Side-chain changes in a nanobody against a bacterial nucleotidyltransferase substrate-binding protein

The surface covered by the nanobody was largely helical. One side, a helix and the loop leading into it, was crowded with acidic side chains, while the other mixed hydrophobic residues with charges of both signs. It belonged to a bacterial nucleotidyltransferase substrate-binding protein, possibly represented here by a single domain. All structures and binding outcomes described below came from computational prediction, and none was measured experimentally.

Target sequence: MRKSEVVLKIQAFERALERLKEAVERAVDDLDKDGVIQRFEFTVELLWKTLKAVLEYHGVECYSPRNCIKEAFKANLIDDDEIIFDMLEDRNLSSHVYSKEMSEKIFERIKNVYLEYLERLDLRARL

Starting nanobody sequence: DVQLVESGGGLVQPGGSLRLSCAASESIENIRALAWYRQGPGEQRELVAVITIKGTKFYADSVKGRFTISRDNAKNMVYLLMSNLRPEDTAVYYCNRLREEPWGQGTQVTVSS

Structure prediction before any mutation:
Amino acid sequence: MRKSEVVLKIQAFERALERLKEAVERAVDDLDKDGVIQRFEFTVELLWKTLKAVLEYHGVECYSPRNCIKEAFKANLIDDDEIIFDMLEDRNLSSHVYSKEMSEKIFERIKNVYLEYLERLDLRARL
Amino acid sequence: DVQLVESGGGLVQPGGSLRLSCAASESIENIRALAWYRQGPGEQRELVAVITIKGTKFYADSVKGRFTISRDNAKNMVYLLMSNLRPEDTAVYYCNRLREEPWGQGTQVTVSS
Repeated sequence: MRKSEVVLKIQAFERALERLKEAVERAVDDLDKDGVIQRFEFTVELLWKTLKAVLEYHGVECYSPRNCIKEAFKANLIDDDEIIFDMLEDRNLSSHVYSKEMSEKIFERIKNVYLEYLERLDLRARL
Repeated sequence: DVQLVESGGGLVQPGGSLRLSCAASESIENIRALAWYRQGPGEQRELVAVITIKGTKFYADSVKGRFTISRDNAKNMVYLLMSNLRPEDTAVYYCNRLREEPWGQGTQVTVSS
């Protein structure tokens, strides 16, 4: 994959992250929080696909979200793969949310953990 | 399955400090993320701090700069060092995995003059 194509994927991820941040800052009711969770799901999807593209640029292949995250950690693209695994689990859980309590807990983790983790990432540094 | 027992709570004056401890019944070295939560009078339980197996730390806005989470895998302990305590920090504090239930008994922290 060419460097310019990888940069476009990073930019798409960065735009999704900005939209997630805006939604978190503005959320007040349950409908707002549902919107945050939807933006989070999209942002997590873009994250692992962007990691895959960056890895491919360096000649490393990966085949699944969990495999790509492990390879990204080994390549020092990310400092802590455990938080991303937690994000994947919450992304999967969010498509099967059965209660307001569960939704609220996912929102709280996005607000207090995941957003800050995602903002710390510097995917351009290894291009 | 893993039991986590909180201790170290007490009565402190505003501006004071406390260190909470969380003792695990089993090894925590493979537990992905451990957290402190709190529940104030008449309030819902809220997330306070998180520490991952890699040592990465996260804090709720209300406690940033005042609280520090740490873990000691050799002793199977999680700690919460609380500084510059305020009356609003009065709560029962709970230790747990980031995404797990049920809850232990917690430890009471009361900040009052």

Residues were numbered sequentially along each chain, without an antibody numbering scheme. Every change was made in the nanobody, and each candidate was built on and compared with the baseline, the best design up to that point.

The first candidate combined Val50Ser, Ile53Leu and Leu98Ser. The original residues rested against the target's Val113, Glu82 and Arg109, respectively. Predicted affinity fell sharply, and no reliable binding arrangement emerged. The small, polar serines may have removed useful hydrophobic surface, although the three changes could not be separated.

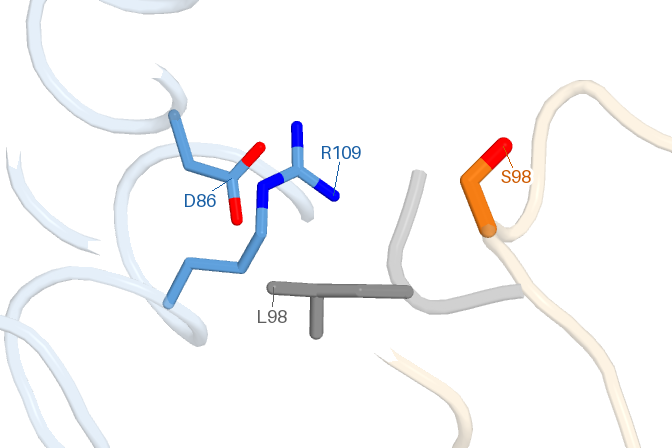
Leu98Ser near the target's Asp86 and Arg109, overlaid on the baseline pose, with the old side chain gray, the new one orange and target residues blue. Here and below, any dashes link polar atoms that lie close in one sampled model; a bond that most other predictions lack is treated as absent in the text.

Val50Ile, Tyr59Ser and Leu98Tyr came next. Val50 and Leu98 lay against the target's Val113 and Arg109, while Tyr59 only grazed its Asn112. Predicted binding was much weaker, with no dependable placement of the nanobody. The larger side chains at 50 and 98 may have crowded the interface, but losing Tyr59 could also have mattered.

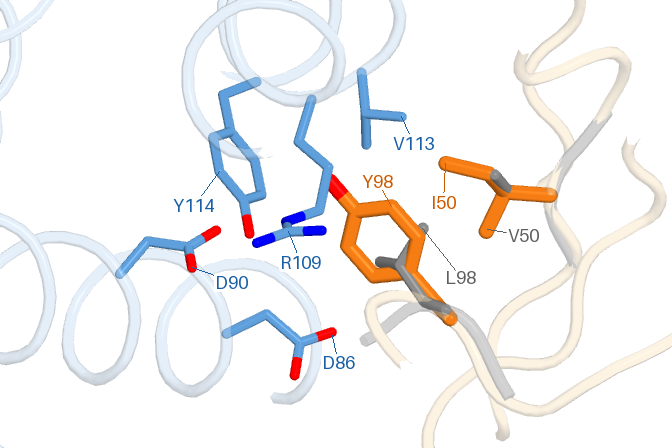
Leu98Tyr and Val50Ile on the baseline pose, with the target's Arg109, Val113 and Tyr114.

The third candidate carried Thr52Ser, Phe58Asn and Arg99Asp. Thr52 hydrogen-bonded to the target's Asp80 and touched Ile83. Phe58 covered a target patch of Ile83, Val113, Glu116 and Tyr117, and Arg99 formed salt bridges to the target's Glu89 and Asp90. Predicted affinity decreased greatly, and the complex could not be modelled with confidence. Plausibly, asparagine covered the patch poorly and aspartate was repelled by the acids that had attracted arginine.

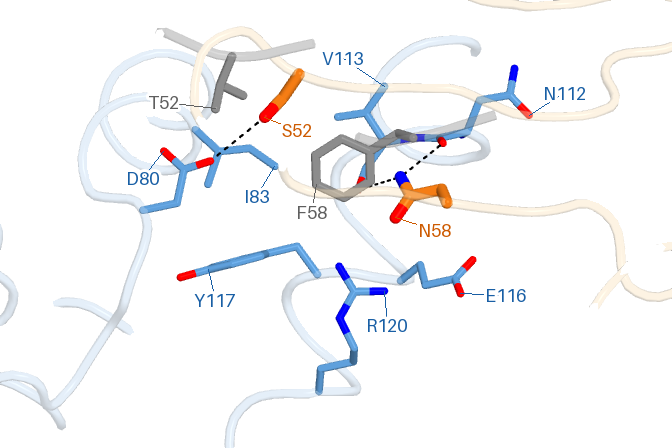
Phe58Asn and Thr52Ser beside the target's Asp80, Ile83, Val113 and Tyr117.

Thr52Ser was then paired with Ile53Ser, in CDR2, where the old residues met the target's Asp80 and Ile83, and Glu82, respectively. Predicted affinity rose, and both changes entered the baseline. Ser52 preserved the threonine's contacts, while Ser53 hydrogen-bonded to Glu82 through its side chain and backbone. The nanobody's Ala33 backbone also bonded to Glu82. That carboxylate was probably better served by hydrogen-bond donors than by a hydrocarbon side chain.

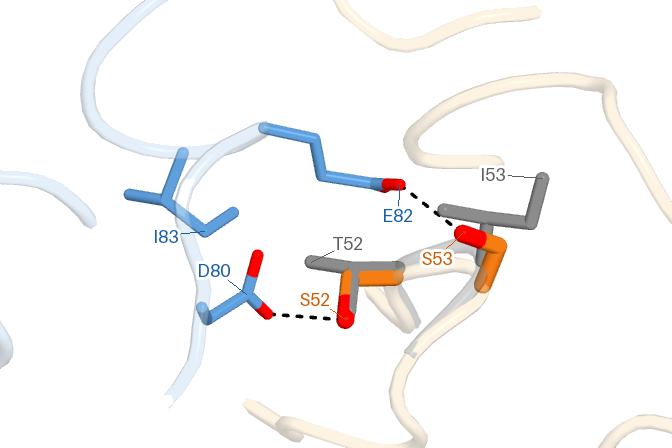
Thr52Ser and Ile53Ser with the target's Asp80, Glu82 and Ile83.

Arg32Asn, Ser52His and Leu98Gln touched all three binding loops. Arg32 formed salt bridges to the target's Asp86 and Glu89, Ser52 bonded to its Asp80, and Leu98 leaned on its Arg109. The candidate was far inferior by the score and had no credible docked position. Lost charge pairing, a bulky ring at 52 and a polar group at 98 were all possible causes.

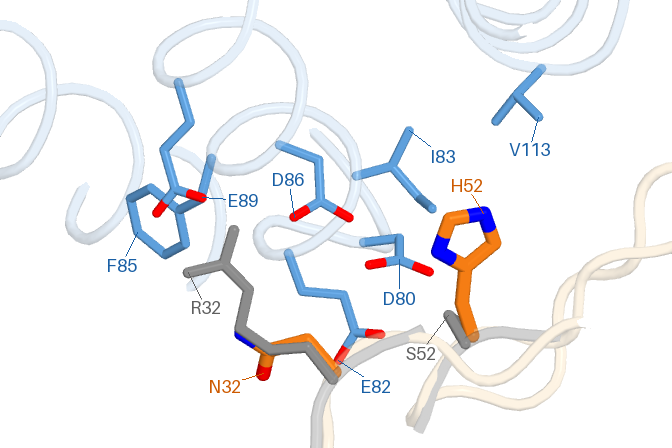
Arg32Asn and Ser52His on the baseline pose, near the target's Asp80, Glu82, Asp86 and Glu89.

Phe58Trp and Arg99Trp replaced the ring over the target's Ile83 and Val113 and the arginine paired with its Glu89 and Asp90. Predicted affinity dropped steeply, leaving the binding geometry uncertain. Tryptophan may have been too large for one or both sites.

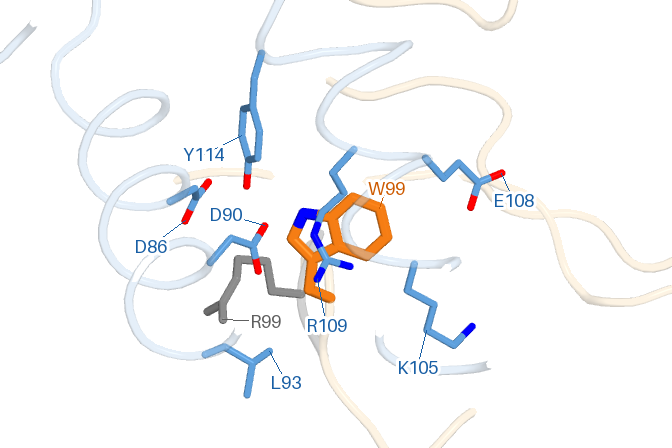
Arg99Trp on the baseline pose, among the target's Asp86, Asp90, Arg109 and Tyr114.

Phe58Asn and Arg99Asp returned alongside Glu101Gly. Besides the ring and arginine just described, this altered a CDR3 glutamate that formed a salt bridge with the target's Lys105. Predicted binding was far weaker, again without a trustworthy model of the complex. The recurrence cast suspicion on the shared changes at 58 and 99, without distinguishing between them.

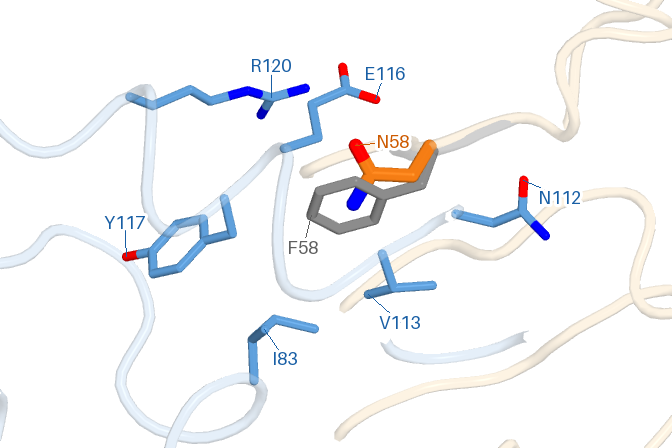
Phe58Asn on the baseline pose, facing the target's Ile83, Val113, Glu116 and Tyr117.

The eighth candidate introduced Ala33Leu, Lys54Arg and Lys57Thr. Ala33 and Lys57 bonded through their backbones to the target's Glu82 and Arg120, respectively, while Lys54 lay against its Phe73 and Asp80 and paired with Asp81. Predicted affinity increased, and all three changes were carried forward. Leu33 now rested on Asp86, Arg54 added Glu82 to the lysine's contacts, and Thr57 kept the backbone bond. The nanobody's Arg32 also gained a salt bridge to Glu82 and contact with the target's Phe85 and Asp86. Fuller coverage of the acidic helix probably outweighed the backbone bonds lost at nanobody positions 33, 47 and 53.

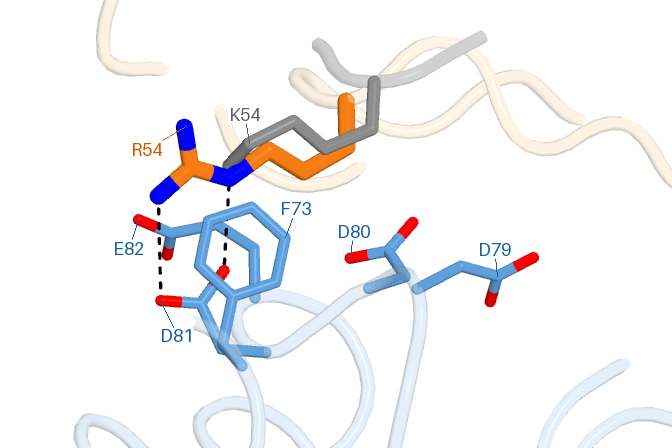
Lys54Arg beside the target's Phe73, Asp80, Asp81 and Glu82.

Arg99Pro and Glu100Arg altered neighboring CDR3 residues. In this baseline, Arg99 paired with the target's Asp86, Glu89 and Asp90 and hydrogen-bonded to Tyr114, but sat close to its similarly charged Arg109. Glu100 had no persistent partner. Predicted affinity was essentially unchanged, so the baseline stood. Pro99 touched the target's Glu108, Arg100 made no lasting contact, and the nanobody's Glu101 lost its salt bridge. Reduced repulsion from Arg109, or a stiffer loop, may have offset the missing charge pairs.

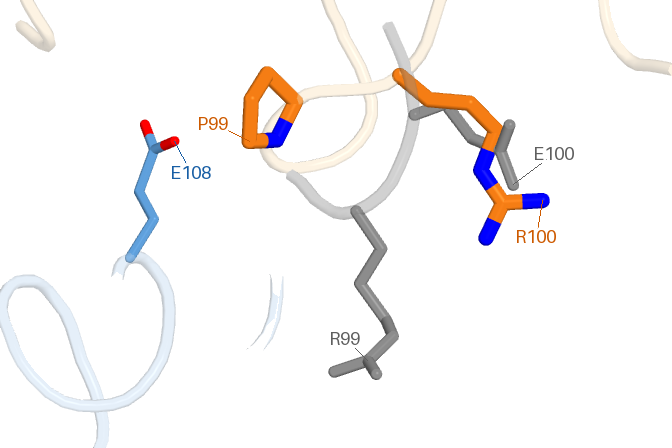
Arg99Pro and Glu100Arg with the target's Glu108, the baseline nanobody overlaid on the new pose.

Gly55Arg was next combined with Arg99Pro and Glu100Arg. Of the old residues, only Arg99 engaged the target consistently, chiefly at the acidic helix. Predicted binding stayed about level, and nothing was adopted. Neither new arginine found a partner, and Pro99 merely brushed the target's Lys105 and Arg109. The nanobody's Leu98 gained a backbone bond to Arg109, while its Leu33 and Glu101 lost contacts. Position 55 appeared to contribute little.

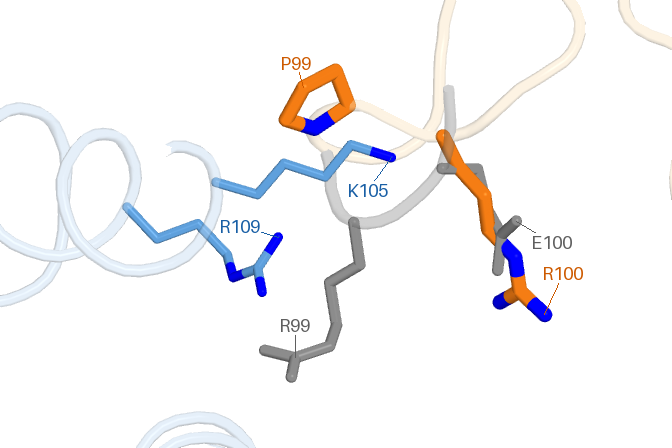
Arg99Pro and Glu100Arg near the target's Lys105 and Arg109, the baseline nanobody overlaid on the new pose.

Another candidate joined Glu29Ala to Arg99Pro and Glu100Arg. Glu29, in CDR1, lacked a regular partner, as did Glu100, whereas Arg99 held the target's Asp86, Glu89 and Asp90. By the score it was comparable to the baseline, which was retained. Ala29 and Arg100 stayed unengaged, and the other contacts shifted much as in the preceding candidate. Removing a charge away from the interface seemed to matter little.

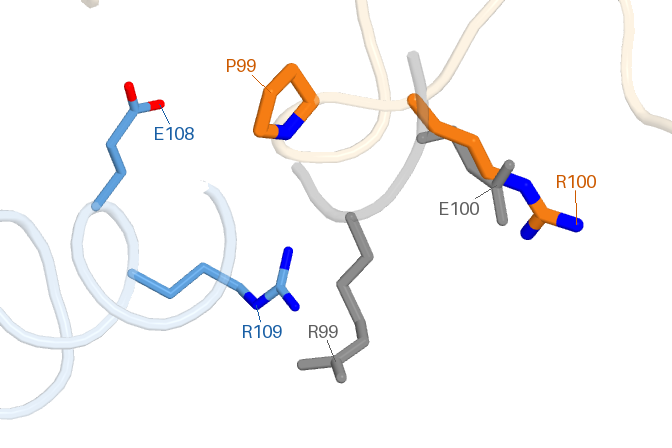
Arg99Pro and Glu100Arg near the target's Glu108 and Arg109, the baseline nanobody overlaid on the new pose.

Arg32Thr, Leu33Gly and Phe58Pro were tested together. Arg32 paired with the target's Glu82 and Glu89, Leu33 touched its Asp86, and Phe58 spanned its Ile83, Val113, Glu116, Tyr117 and Arg120. Predicted affinity fell. Thr32 reached only Glu82, Gly33 had no steady contact, and Pro58 retained only Val113. The nanobody's Thr57 also lost its bond to Arg120. Backbone bonds regained at nanobody positions 47 and 53 apparently could not compensate for the lost charge pairing and packing.

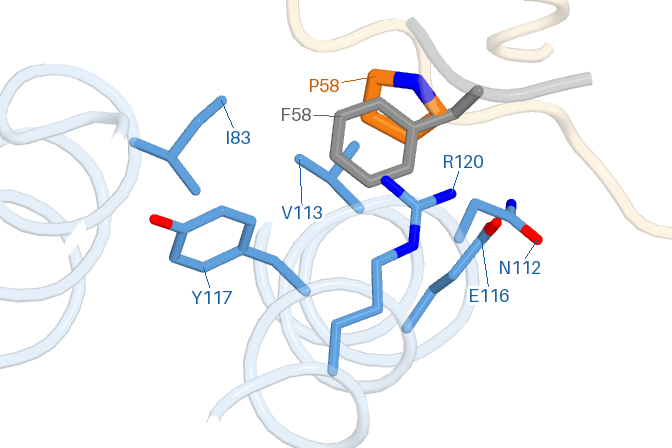
Phe58Pro opposite the target's Ile83, Val113, Tyr117 and Arg120.

Gly55Arg and Arg99Pro were then tried as a pair, replacing an unengaged glycine and the arginine bound to the target's Asp86, Glu89 and Asp90. Predicted affinity neither rose nor fell appreciably, and the baseline remained. Arg55 was again unpaired and Pro99 only skimmed the target's Arg109. The nanobody's Glu100 acquired a salt bridge to the target's Lys105, perhaps partly making up for the arginine's contacts.

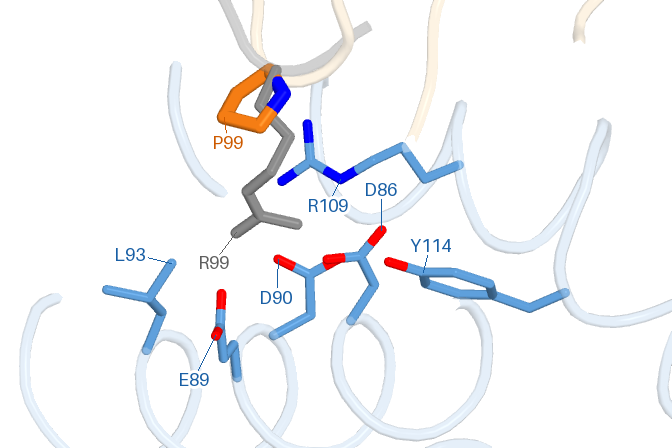
Arg99Pro with the target's Asp86, Glu89, Asp90 and Arg109.

Leu33Glu, Ser53Asn and Thr57Ser followed. Leu33 lay on the target's Asp86, Ser53 by now made only slight contact with its Glu82, and the Thr57 backbone bonded to its Arg120. Predicted binding was weaker. Asn53 and Ser57 behaved like their predecessors, but Glu33 placed a negative charge beside Asp86, and the nanobody's Arg32 lost its Glu82 salt bridge and its packing on Phe85 and Asp86. Repulsion at 33 was the likeliest explanation, though it was not tested alone.

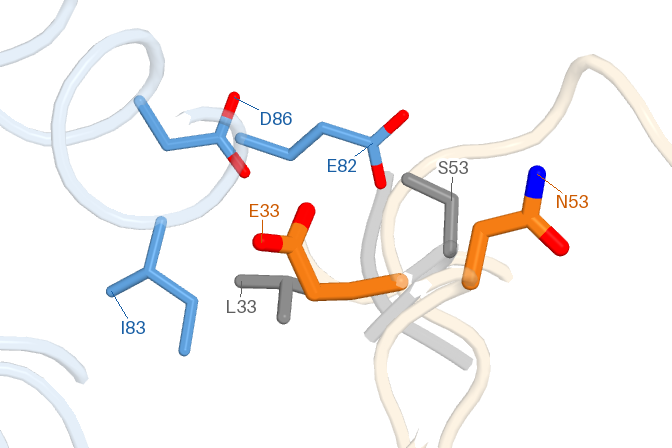
Leu33Glu and Ser53Asn near the target's Glu82, Ile83 and Asp86.

Val50Ser, Arg54Glu and Leu98Ser formed the next set. Val50 lightly touched the target's Val113, Arg54 paired with its Asp81, and Leu98 rested on its Arg109. Predicted affinity decreased markedly, and no convincing pose was found. Glutamate was probably unwelcome among the target's acids, but both serines had also appeared in the first candidate, so charge reversal could not be singled out.

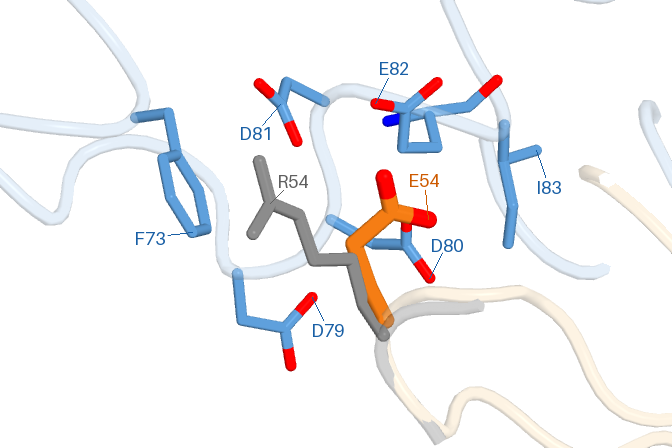
Arg54Glu on the baseline pose, beside the target's Phe73, Asp80, Asp81 and Glu82.

Arg99Pro and Glu100Arg were also combined with Glu101Asp. Arg99 held the target's acidic helix and Glu100 was unengaged, while the nanobody's Glu101 paired with the target's Lys105 but lay near the target's own Glu101. Predicted affinity rose, and all three changes were kept. Arg100 now formed salt bridges to the target's Asp86 and Asp90, despite lying against Arg109. The backbones of Leu98 and Pro99 bonded to Arg109, and Leu98 also reached the target's Val113. Asp101 had no stable contact, yet it alone distinguished this candidate from the ninth. The shorter side chain therefore probably acted indirectly, easing repulsion or letting the loop settle with Arg100 facing the acids.

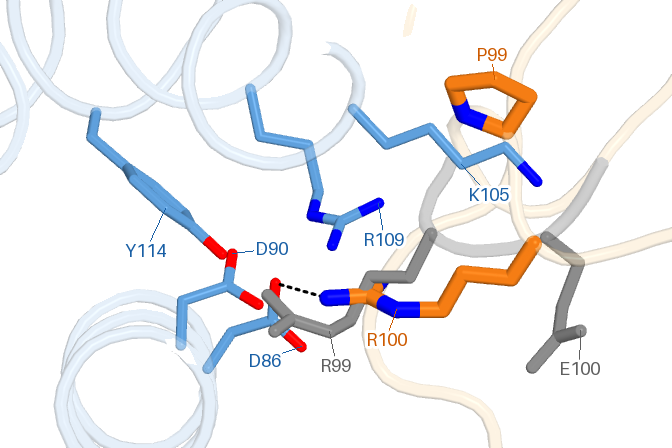
Arg99Pro and Glu100Arg with the target's Asp86, Asp90 and Arg109, the baseline nanobody overlaid on the new pose.

This candidate was the best overall, with a confidently modelled interface and much stronger predicted binding than the starting nanobody. It carried Ala33Leu, Thr52Ser, Ile53Ser, Lys54Arg, Lys57Thr, Arg99Pro, Glu100Arg and Glu101Asp.

Final nanobody sequence: DVQLVESGGGLVQPGGSLRLSCAASESIENIRLLAWYRQGPGEQRELVAVISSRGTTFYADSVKGRFTISRDNAKNMVYLLMSNLRPEDTAVYYCNRLPRDPWGQGTQVTVSS

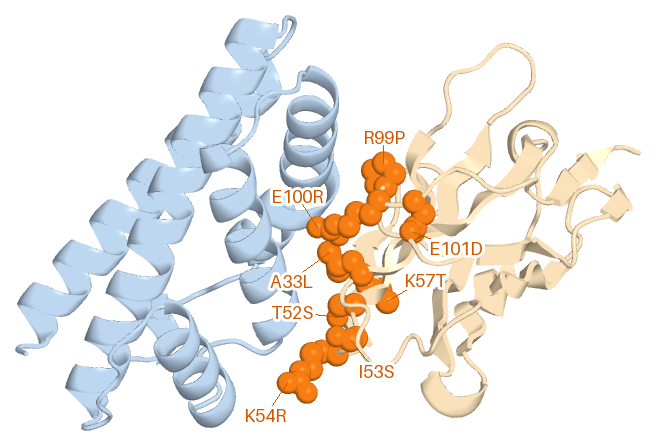
The final complex, with the target pale blue, the nanobody pale orange and side chains that differ from the start as orange spheres.

Taken together, the predictions favored positive charge along the target's acidic stretch: nanobody Arg54 at Asp81, Arg32 at Glu82 and Glu89, and a CDR3 arginine at Asp86 and Asp90, best placed at 100 between Pro99 and Asp101. They favored small hydroxyl side chains at nanobody positions 52 and 56 for the target's Asp80, serine at 53, and leucine at 33 against its Asp86. On the other side, they favored Phe58 over the target's Ile83, Val113 and Tyr117, flanked by Val50 and Leu98, with backbone bonds to its Arg109 and Arg120.

The predictions disfavored candidates with acidic residues at nanobody positions 33, 54 or 99, without Arg32, or with smaller, larger or more polar replacements at 50, 58 and 98. Charge changes at 29 and 55, which did not engage the target, brought no evident benefit. Because changes were made in groups, these preferences were better supported as a pattern than at any single position.